The target was a YlbF family regulator from Chloroflexota.

Target sequence: MPTTNVTAEISVDDLLSAVAKLDETELARFEVGYEQIWLHRRSVSDPEAMEIVDSHRLSPQQQVRLRELLFKNREDSLTAAEEQELDSYMTTMDQALEDTAAELLRLAASRQQIPQTTP

Starting binder sequence: SDDFFDKLDATEKMLLKMISKIFKVYEELIEIVEENNDDDDEEEEEELRSAENIIIILIPRVLSFL

Co-folded model of the target and the binder:
Amino acid sequence: MPTTNVTAEISVDDLLSAVAKLDETELARFEVGYEQIWLHRRSVSDPEAMEIVDSHRLSPQQQVRLRELLFKNREDSLTAAEEQELDSYMTTMDQALEDTAAELLRLAASRQQIPQTTP
Amino acid sequence: SDDFFDKLDATEKMLLKMISKIFKVYEELIEIVEENNDDDDEEEEEELRSAENIIIILIPRVLSFL
Repeated sequence: MPTTNVTAEISVDDLLSAVAKLDETELARFEVGYEQIWLHRRSVSDPEAMEIVDSHRLSPQQQVRLRELLFKNREDSLTAAEEQELDSYMTTMDQALEDTAAELLRLAASRQQIPQTTP
Repeated sequence: SDDFFDKLDATEKMLLKMISKIFKVYEELIEIVEENNDDDDEEEEEELRSAENIIIILIPRVLSFL
């Protein structure tokens, strides 16, 4: 993927290397910023949908912890406390996904309220 | 151990369930748009893009485990 419009000193690999050095707080801030840029470049602007999705979002720290727990689960290295912690995340995530989906579908249906005047 | 296989299976099932829900939401969004619009007019194209935008917002958040 050679994009030659960037200066020769900055490649995508260089950017990824810099991002890899961020601590967890900085990485979370970068991820939010990148999502905004990504949406903007695709001309995506739907504040109502974004608010719905954001309202069910785990914190960046929770997302990192969940990834660690899932990795430990694959390695069969979870403690009993960690098993309970993972179960709690899985329950929360399942409910959050169901609620998010239902709210998005209600939003879409409300946007399609066009009166039927005749057959 | 038996717990290892069960936990891995449950984790994989949750991820697949999340991905399946995204596809189901997309299908239902498209169905809503198609029921309110005629075939290829410009209004349908804008409504389809709006539905795609909702999915574009949803995908990264689901894949990063909401």

Every structure and effect described here came from computational prediction, and none was confirmed by experiment.

The first variant, with Leu8→Tyr and Phe65→Leu in the binder, was predicted to impair binding. Leu8 had sat in a loop without a lasting target contact, while Phe65, on helix 3, had rested against target Met93. A smaller side chain may have covered that methionine less well, but the variant had no reliable pose to inspect.

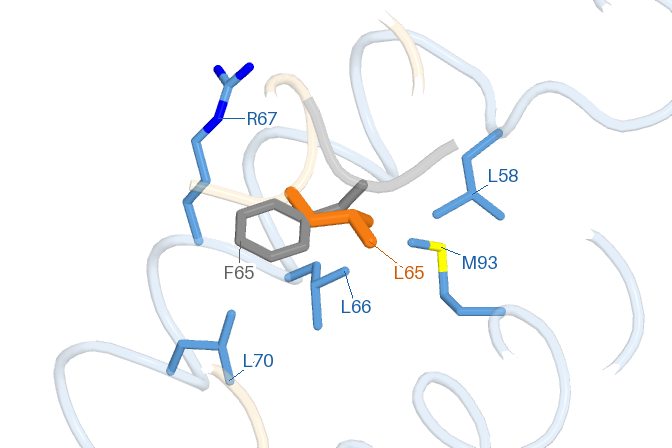
Phe65→Leu overlaid on the baseline pose near target Leu66, Leu70 and Met93, with the old side chain gray, the new one orange and target residues blue. In every panel, a dashed line is a polar contact in that particular model; the text follows the consensus of the predictions, so the two can differ.

Leu8→Ala with Asn53→Leu was also less likely to bind, by the model. Asn53, on helix 3, had lain against target Val44. Leucine might seem a natural partner for valine, but the complex could not be placed with confidence, and the cause remained unclear.

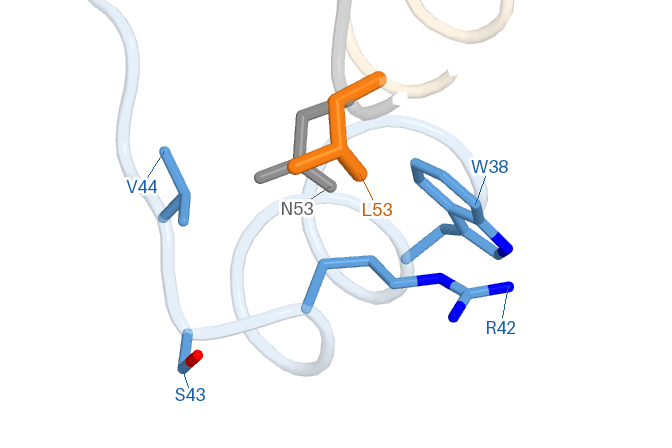
Asn53→Leu beside target Trp38, Arg42 and Val44.

Lys17→His with Ser50→Asp was predicted to diminish binding. Lys17 on helix 2 had only grazed target Asp94, and Ser50 on helix 3 had grazed target Arg111. No dependable pose emerged, though losing a positive charge beside an aspartate was one plausible cost.

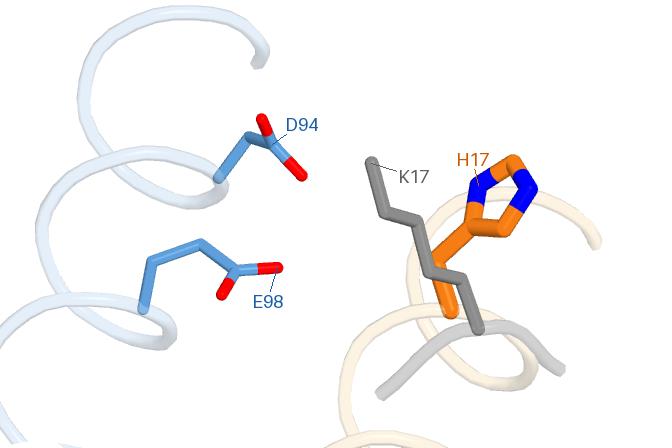
Lys17→His overlaid on the baseline pose near target Asp94 and Glu98.

Pairing Asn36→Leu with Phe65→Leu made the design less likely to bind, by the model, and left its placement uncertain. Asn36, on helix 2, had leaned on target Gln112. This second setback involving Leu65 suggested that the aromatic ring mattered, without isolating it.

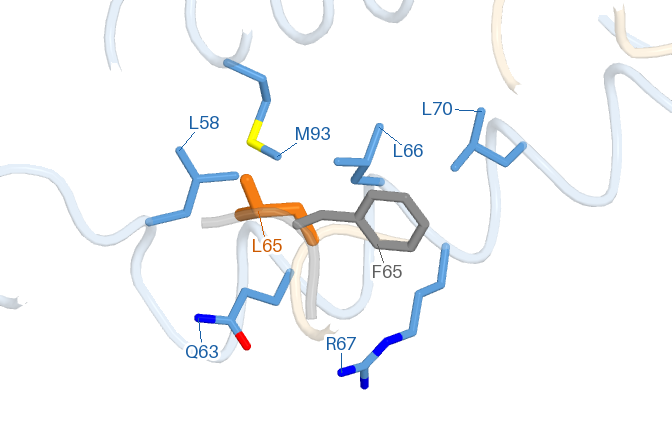
Phe65→Leu overlaid on the baseline pose among target Gln63, Leu66 and Met93.

Ile32→Thr and Glu47→Arg together were predicted to impair binding. Ile32, on helix 2, had packed against target Ala109 and Gln112, and Glu47, on helix 3, had brushed Gln112. Threonine offers less nonpolar surface, and arginine could have been repelled by target Arg111, but there was no trustworthy pose to check either idea.

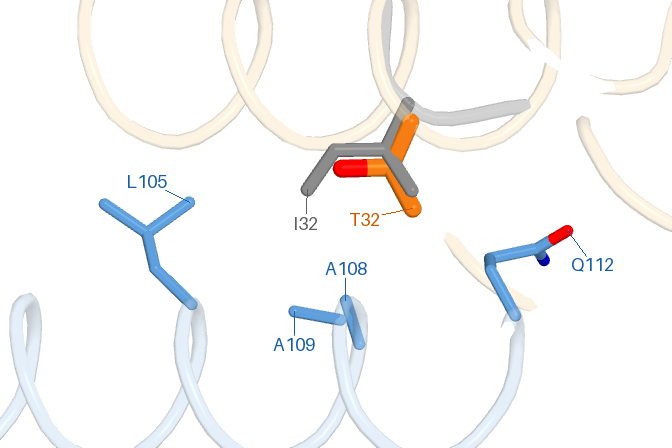
Ile32→Thr overlaid on the baseline pose near target Ala108, Ala109 and Gln112.

With Lys7→Ser and Ile57→Val, predicted binding diminished. Lys7, on helix 1, had no persistent target contact, whereas Ile57, on helix 3, had nestled against target Leu39, Val44 and Met50. Removing a carbon there may have loosened the hydrophobic fit, although the variant's pose was unresolved.

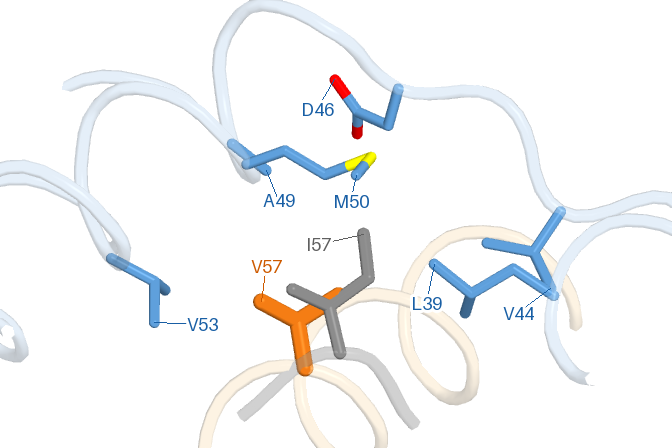
Ile57→Val overlaid on the baseline pose among target Leu39, Val44 and Met50.

Ile30→Glu with Arg61→Trp was predicted to boost binding greatly. Position 30, on helix 2, made no regular target contact before or after. Arg61, on helix 3, had formed salt bridges with target Glu35 and Asp54 but sat close to the like charge of target Arg57. Trp61 instead packed against target Val53, His56, Arg57, Ala96, Leu97 and Thr100, and hydrogen-bonded to the Val53 backbone.

The site seemed to suit a broad, neutral ring with a hydrogen-bond donor, though tryptophan was not tested alone. Binder Met14 and Lys17 also gained contact with target Met93, and Lys17 with Asp94. Both edits were carried into the new baseline.

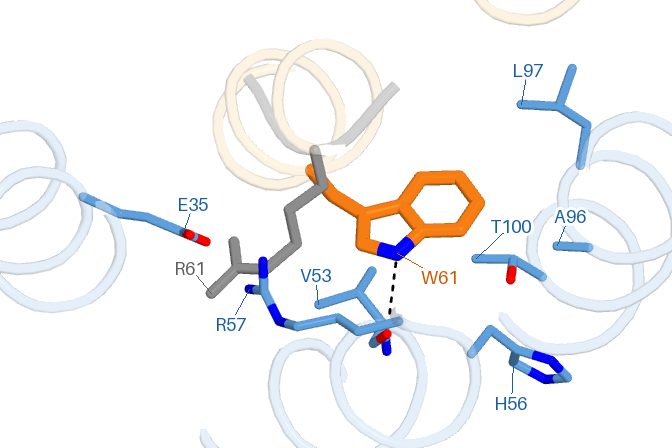
Arg61→Trp among target Val53, His56, Arg57, Ala96, Leu97 and Thr100.

Ser50→Tyr with Asn53→Leu was far less likely to bind than this baseline, by the model, and gave no credible pose. Tyrosine may have been too bulky where serine had skimmed target Arg111. Leucine, replacing Asn53 against target Val44, had now featured in two setbacks.

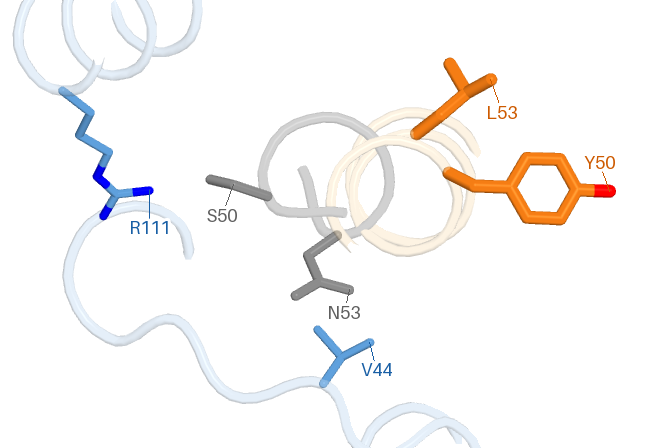
Ser50→Tyr and Asn53→Leu overlaid on the baseline pose near target Arg111 and Val44.

Asp9→Thr with Ile56→Arg was predicted to impair binding severely. Asp9, in a loop, had lightly touched target Asn73 and Arg74, while Ile56, on helix 3, had packed against target Trp38 and Val44. The pose became uncertain, perhaps because a charge suited that hydrophobic patch poorly, with target Arg42 nearby.

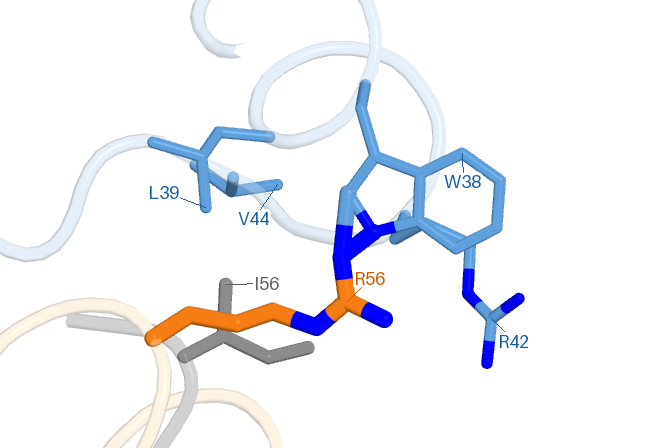
Ile56→Arg near target Trp38, Leu39, Arg42 and Val44.

Ala10→Asn with Glu47→Thr sharply diminished predicted binding. Asn10, on helix 2, kept alanine's contact with target Leu86 and added Asn73, while Thr47 stayed against target Gln112 and gained a hydrogen bond to it. Binder Lys17 lost target Met93, but the contacts did little to explain so large a drop.

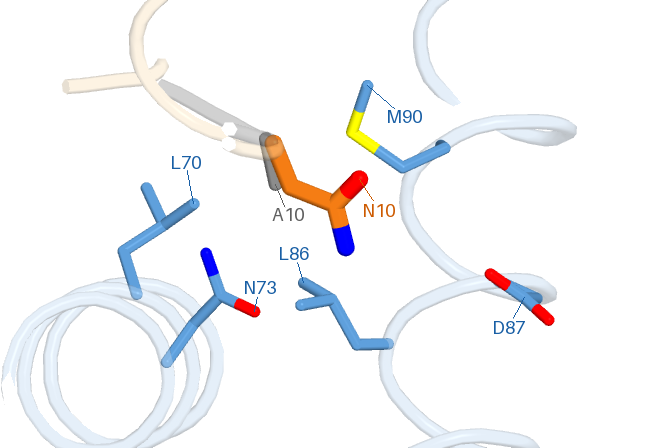
Ala10→Asn near target Asn73, Leu86 and Met90.

Lys13→Thr with Val33→Tyr left predicted binding essentially unchanged. Both helix 2 positions went from glancing contact to real packing, Thr13 against target Met90 and Tyr33 against target Gln112. These additions brought no apparent net benefit, and the baseline stayed.

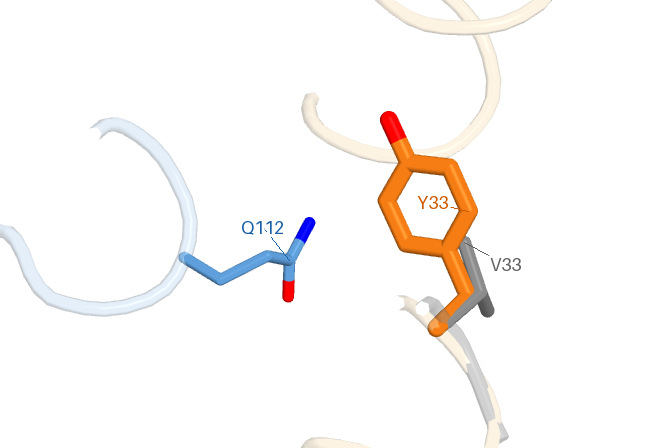
Val33→Tyr beside target Gln112.

Asn36→Gln with Asn53→Asp made the design much less likely to bind, by the model. Gln36 still met target Gln112, but Asp53 left target Val44 and only skirted Trp38 and Arg42. The binder shifted: its Lys21 gained a salt bridge to target Asp94, while its Met14 lost target Leu70 and its Lys17 lost Met93 and Asp94. A carboxylate may have been a poor replacement for the neutral amide against valine.

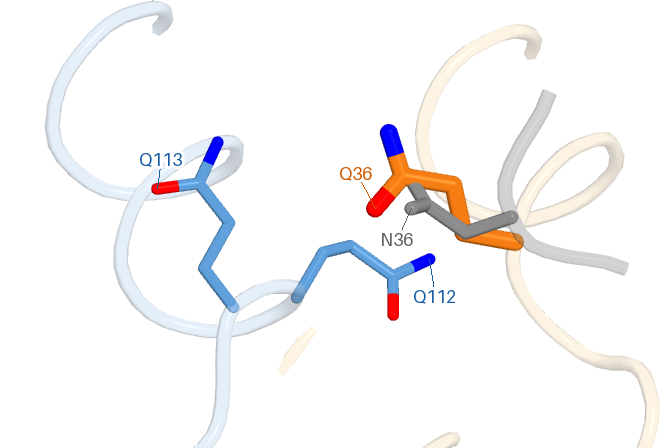
Asn36→Gln beside target Gln112 and Gln113.

Glu47→Ala with Leu58→Phe was predicted to improve binding. Ala47 largely withdrew from target Gln112. On helix 3, Leu58 had packed only against target Leu104, whereas Phe58 also reached Thr100 and Ala101, so the larger ring probably filled the space beside that target helix better.

Binder Asn37 and Ser50 gained hydrogen bonds to target Gln112 and Arg111, respectively, and binder Ile54 reached target Ala108, although binder Pro60 lost target Trp38. The two edits could not be credited separately, and both entered the baseline.

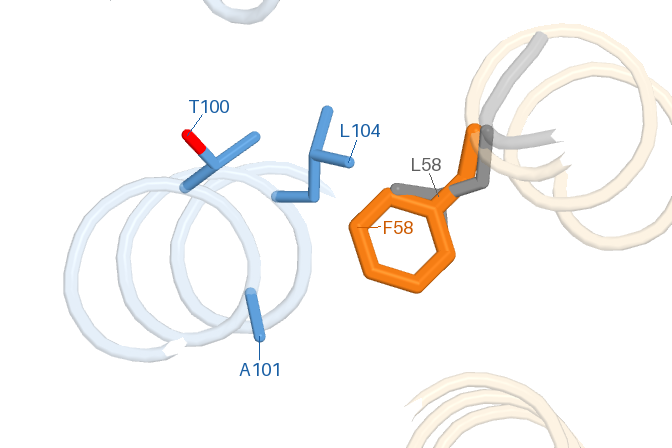
Leu58→Phe against target Thr100, Ala101 and Leu104.

Ile54→Trp with Ile57→Tyr was predicted to diminish binding drastically. Ile54, on helix 3, had fitted against target Leu104 and Ala108, and Ile57 was enclosed by target Leu39, Val44, Asp46, Ala49, Met50 and Val53. No convincing pose remained, suggesting that at least one site lacked room for a ring.

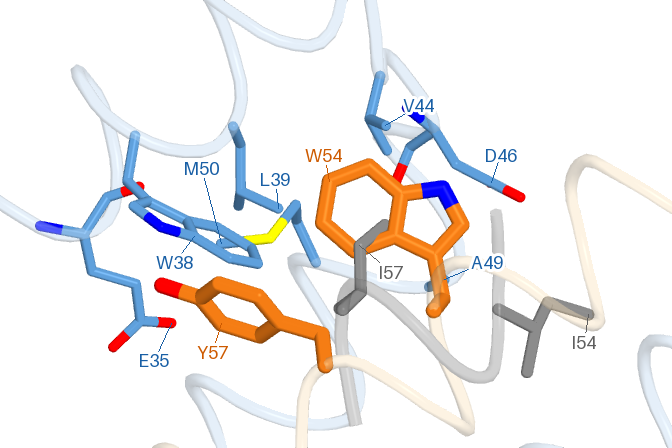
Ile57→Tyr and Ile54→Trp overlaid on the baseline pose, with target Leu39, Val44 and Met50.

The model rated Glu28→Val with Phe65→Ala far less likely to bind. Position 28, on helix 2, kept its contact with target Leu105. Phe65 had packed against target Leu58 and Met93, with a backbone hydrogen bond to Gln63, but alanine scarcely reached target Leu66 and Met93. Despite some new packing elsewhere, binder Lys17 and Met18 also lost target Met93, consistent with the ring having anchored this region.

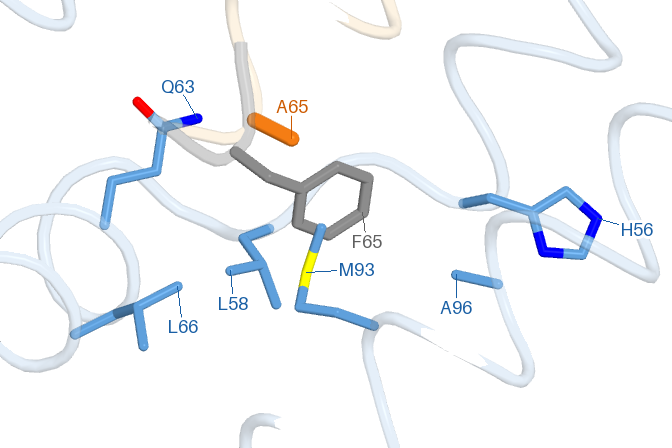
Phe65→Ala near target Leu58, Gln63, Leu66 and Met93.

Asn36→Gln with Pro60→Val made no appreciable difference to predicted binding, and neither edit was kept. Gln36 loosened its contact with target Gln112, while Val60, on helix 3, retained proline's contact with target Glu35 and added Trp38. Glutamine's tolerance here pointed to Asp53 as the likelier cause of the earlier drop.

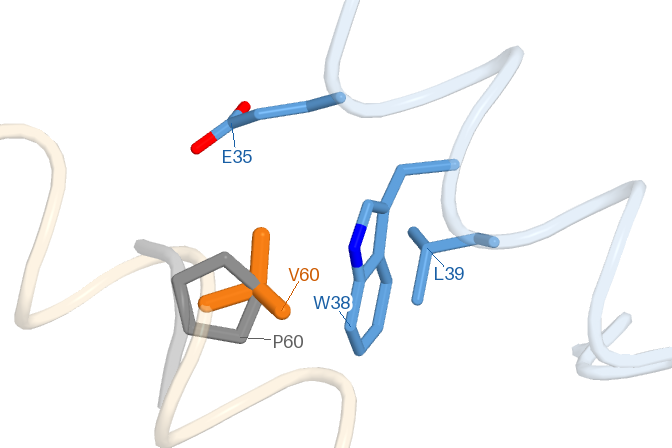
Pro60→Val beside target Glu35, Trp38 and Leu39.

Lys21→Asp with Phe58→Leu was predicted to impair binding heavily, leaving no reliable pose. Lys21, on helix 2, had formed a salt bridge with target Glu98 and packed against Ala101, so aspartate presumably turned attraction into repulsion. Leucine gave up the ring's wider reach, but it had been present in an earlier baseline, making the charge reversal the stronger suspect.

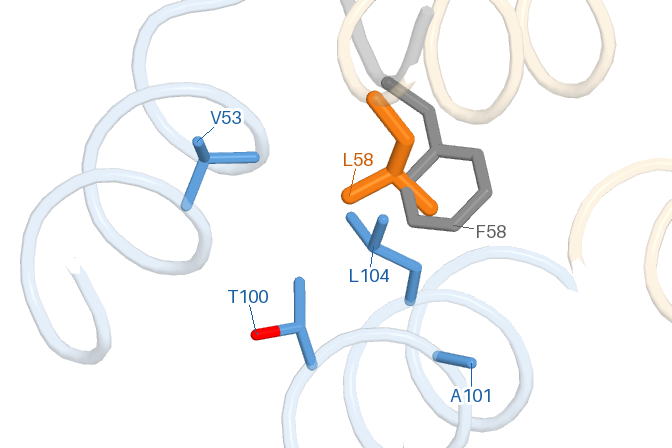
Phe58→Leu overlaid on the baseline pose near target Thr100, Ala101 and Leu104.

Lys24→Phe with Pro60→Val was about as likely to bind as the baseline, by the model. Lys24, on helix 2, had no stable target contact, and phenylalanine merely brushed target Leu105. Val60 again added target Trp38, but binder Ile56 lost that same residue, and other contacts with target Met93 and Arg57 slipped, perhaps offsetting any gain. The baseline was retained.

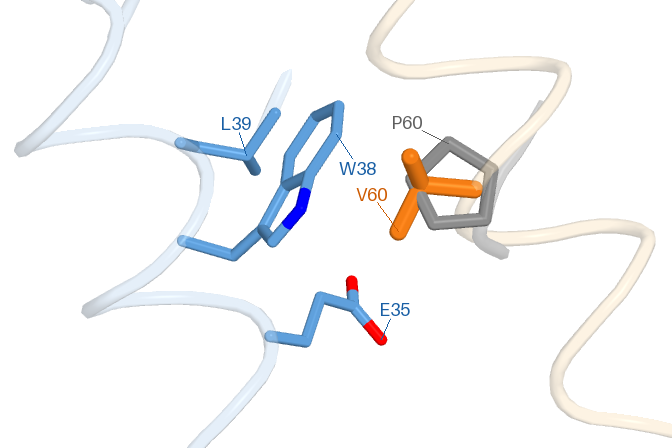
Pro60→Val with target Glu35, Trp38 and Leu39.

The best design overall carried Ile30→Glu, Glu47→Ala, Leu58→Phe and Arg61→Trp. It had a confidently modelled interface and was far more likely to bind than the starting design, by the model.

Final binder sequence: SDDFFDKLDATEKMLLKMISKIFKVYEELEEIVEENNDDDDEEEEEALRSAENIIIIFIPWVLSFL

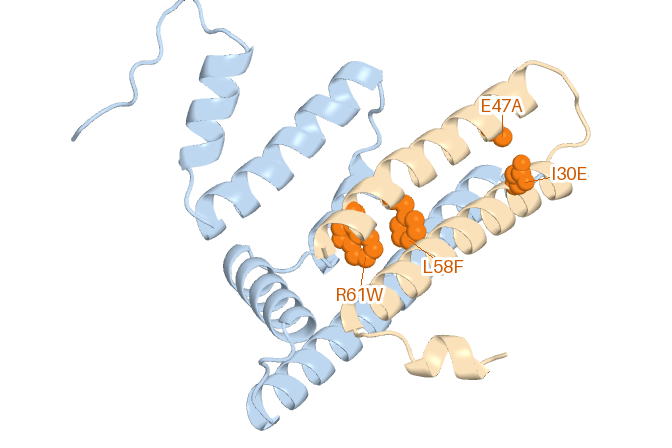
The final complex, with the target pale blue, the binder pale orange and the side chains that differ from the start shown as orange spheres.

The predictions favored a largely hydrophobic interface built on binder helices 2 and 3, although paired edits made each position's role an inference. Helix 3 fared best with three aromatic residues: Trp61 between target Val53 and Leu97, Phe58 against target Thr100, Ala101 and Leu104, and Phe65 against target Leu58 and Met93. Beside them, the model preferred isoleucine at binder positions 54, 56 and 57, and neutral Asn53 against target Val44.

Along helix 2, binder Met14, Met18, Val25, Leu29 and Ile32 supplied nonpolar packing, while Lys17 and Lys21 matched target Asp94 and Glu98. The predictions argued against shrinking binder positions 57 or 65, crowding 50, 54 and 57 with rings, introducing charge at 53 or 56, or removing those two lysines. Extra contacts from positions 13, 24, 33 and 60 brought no clear predicted gain.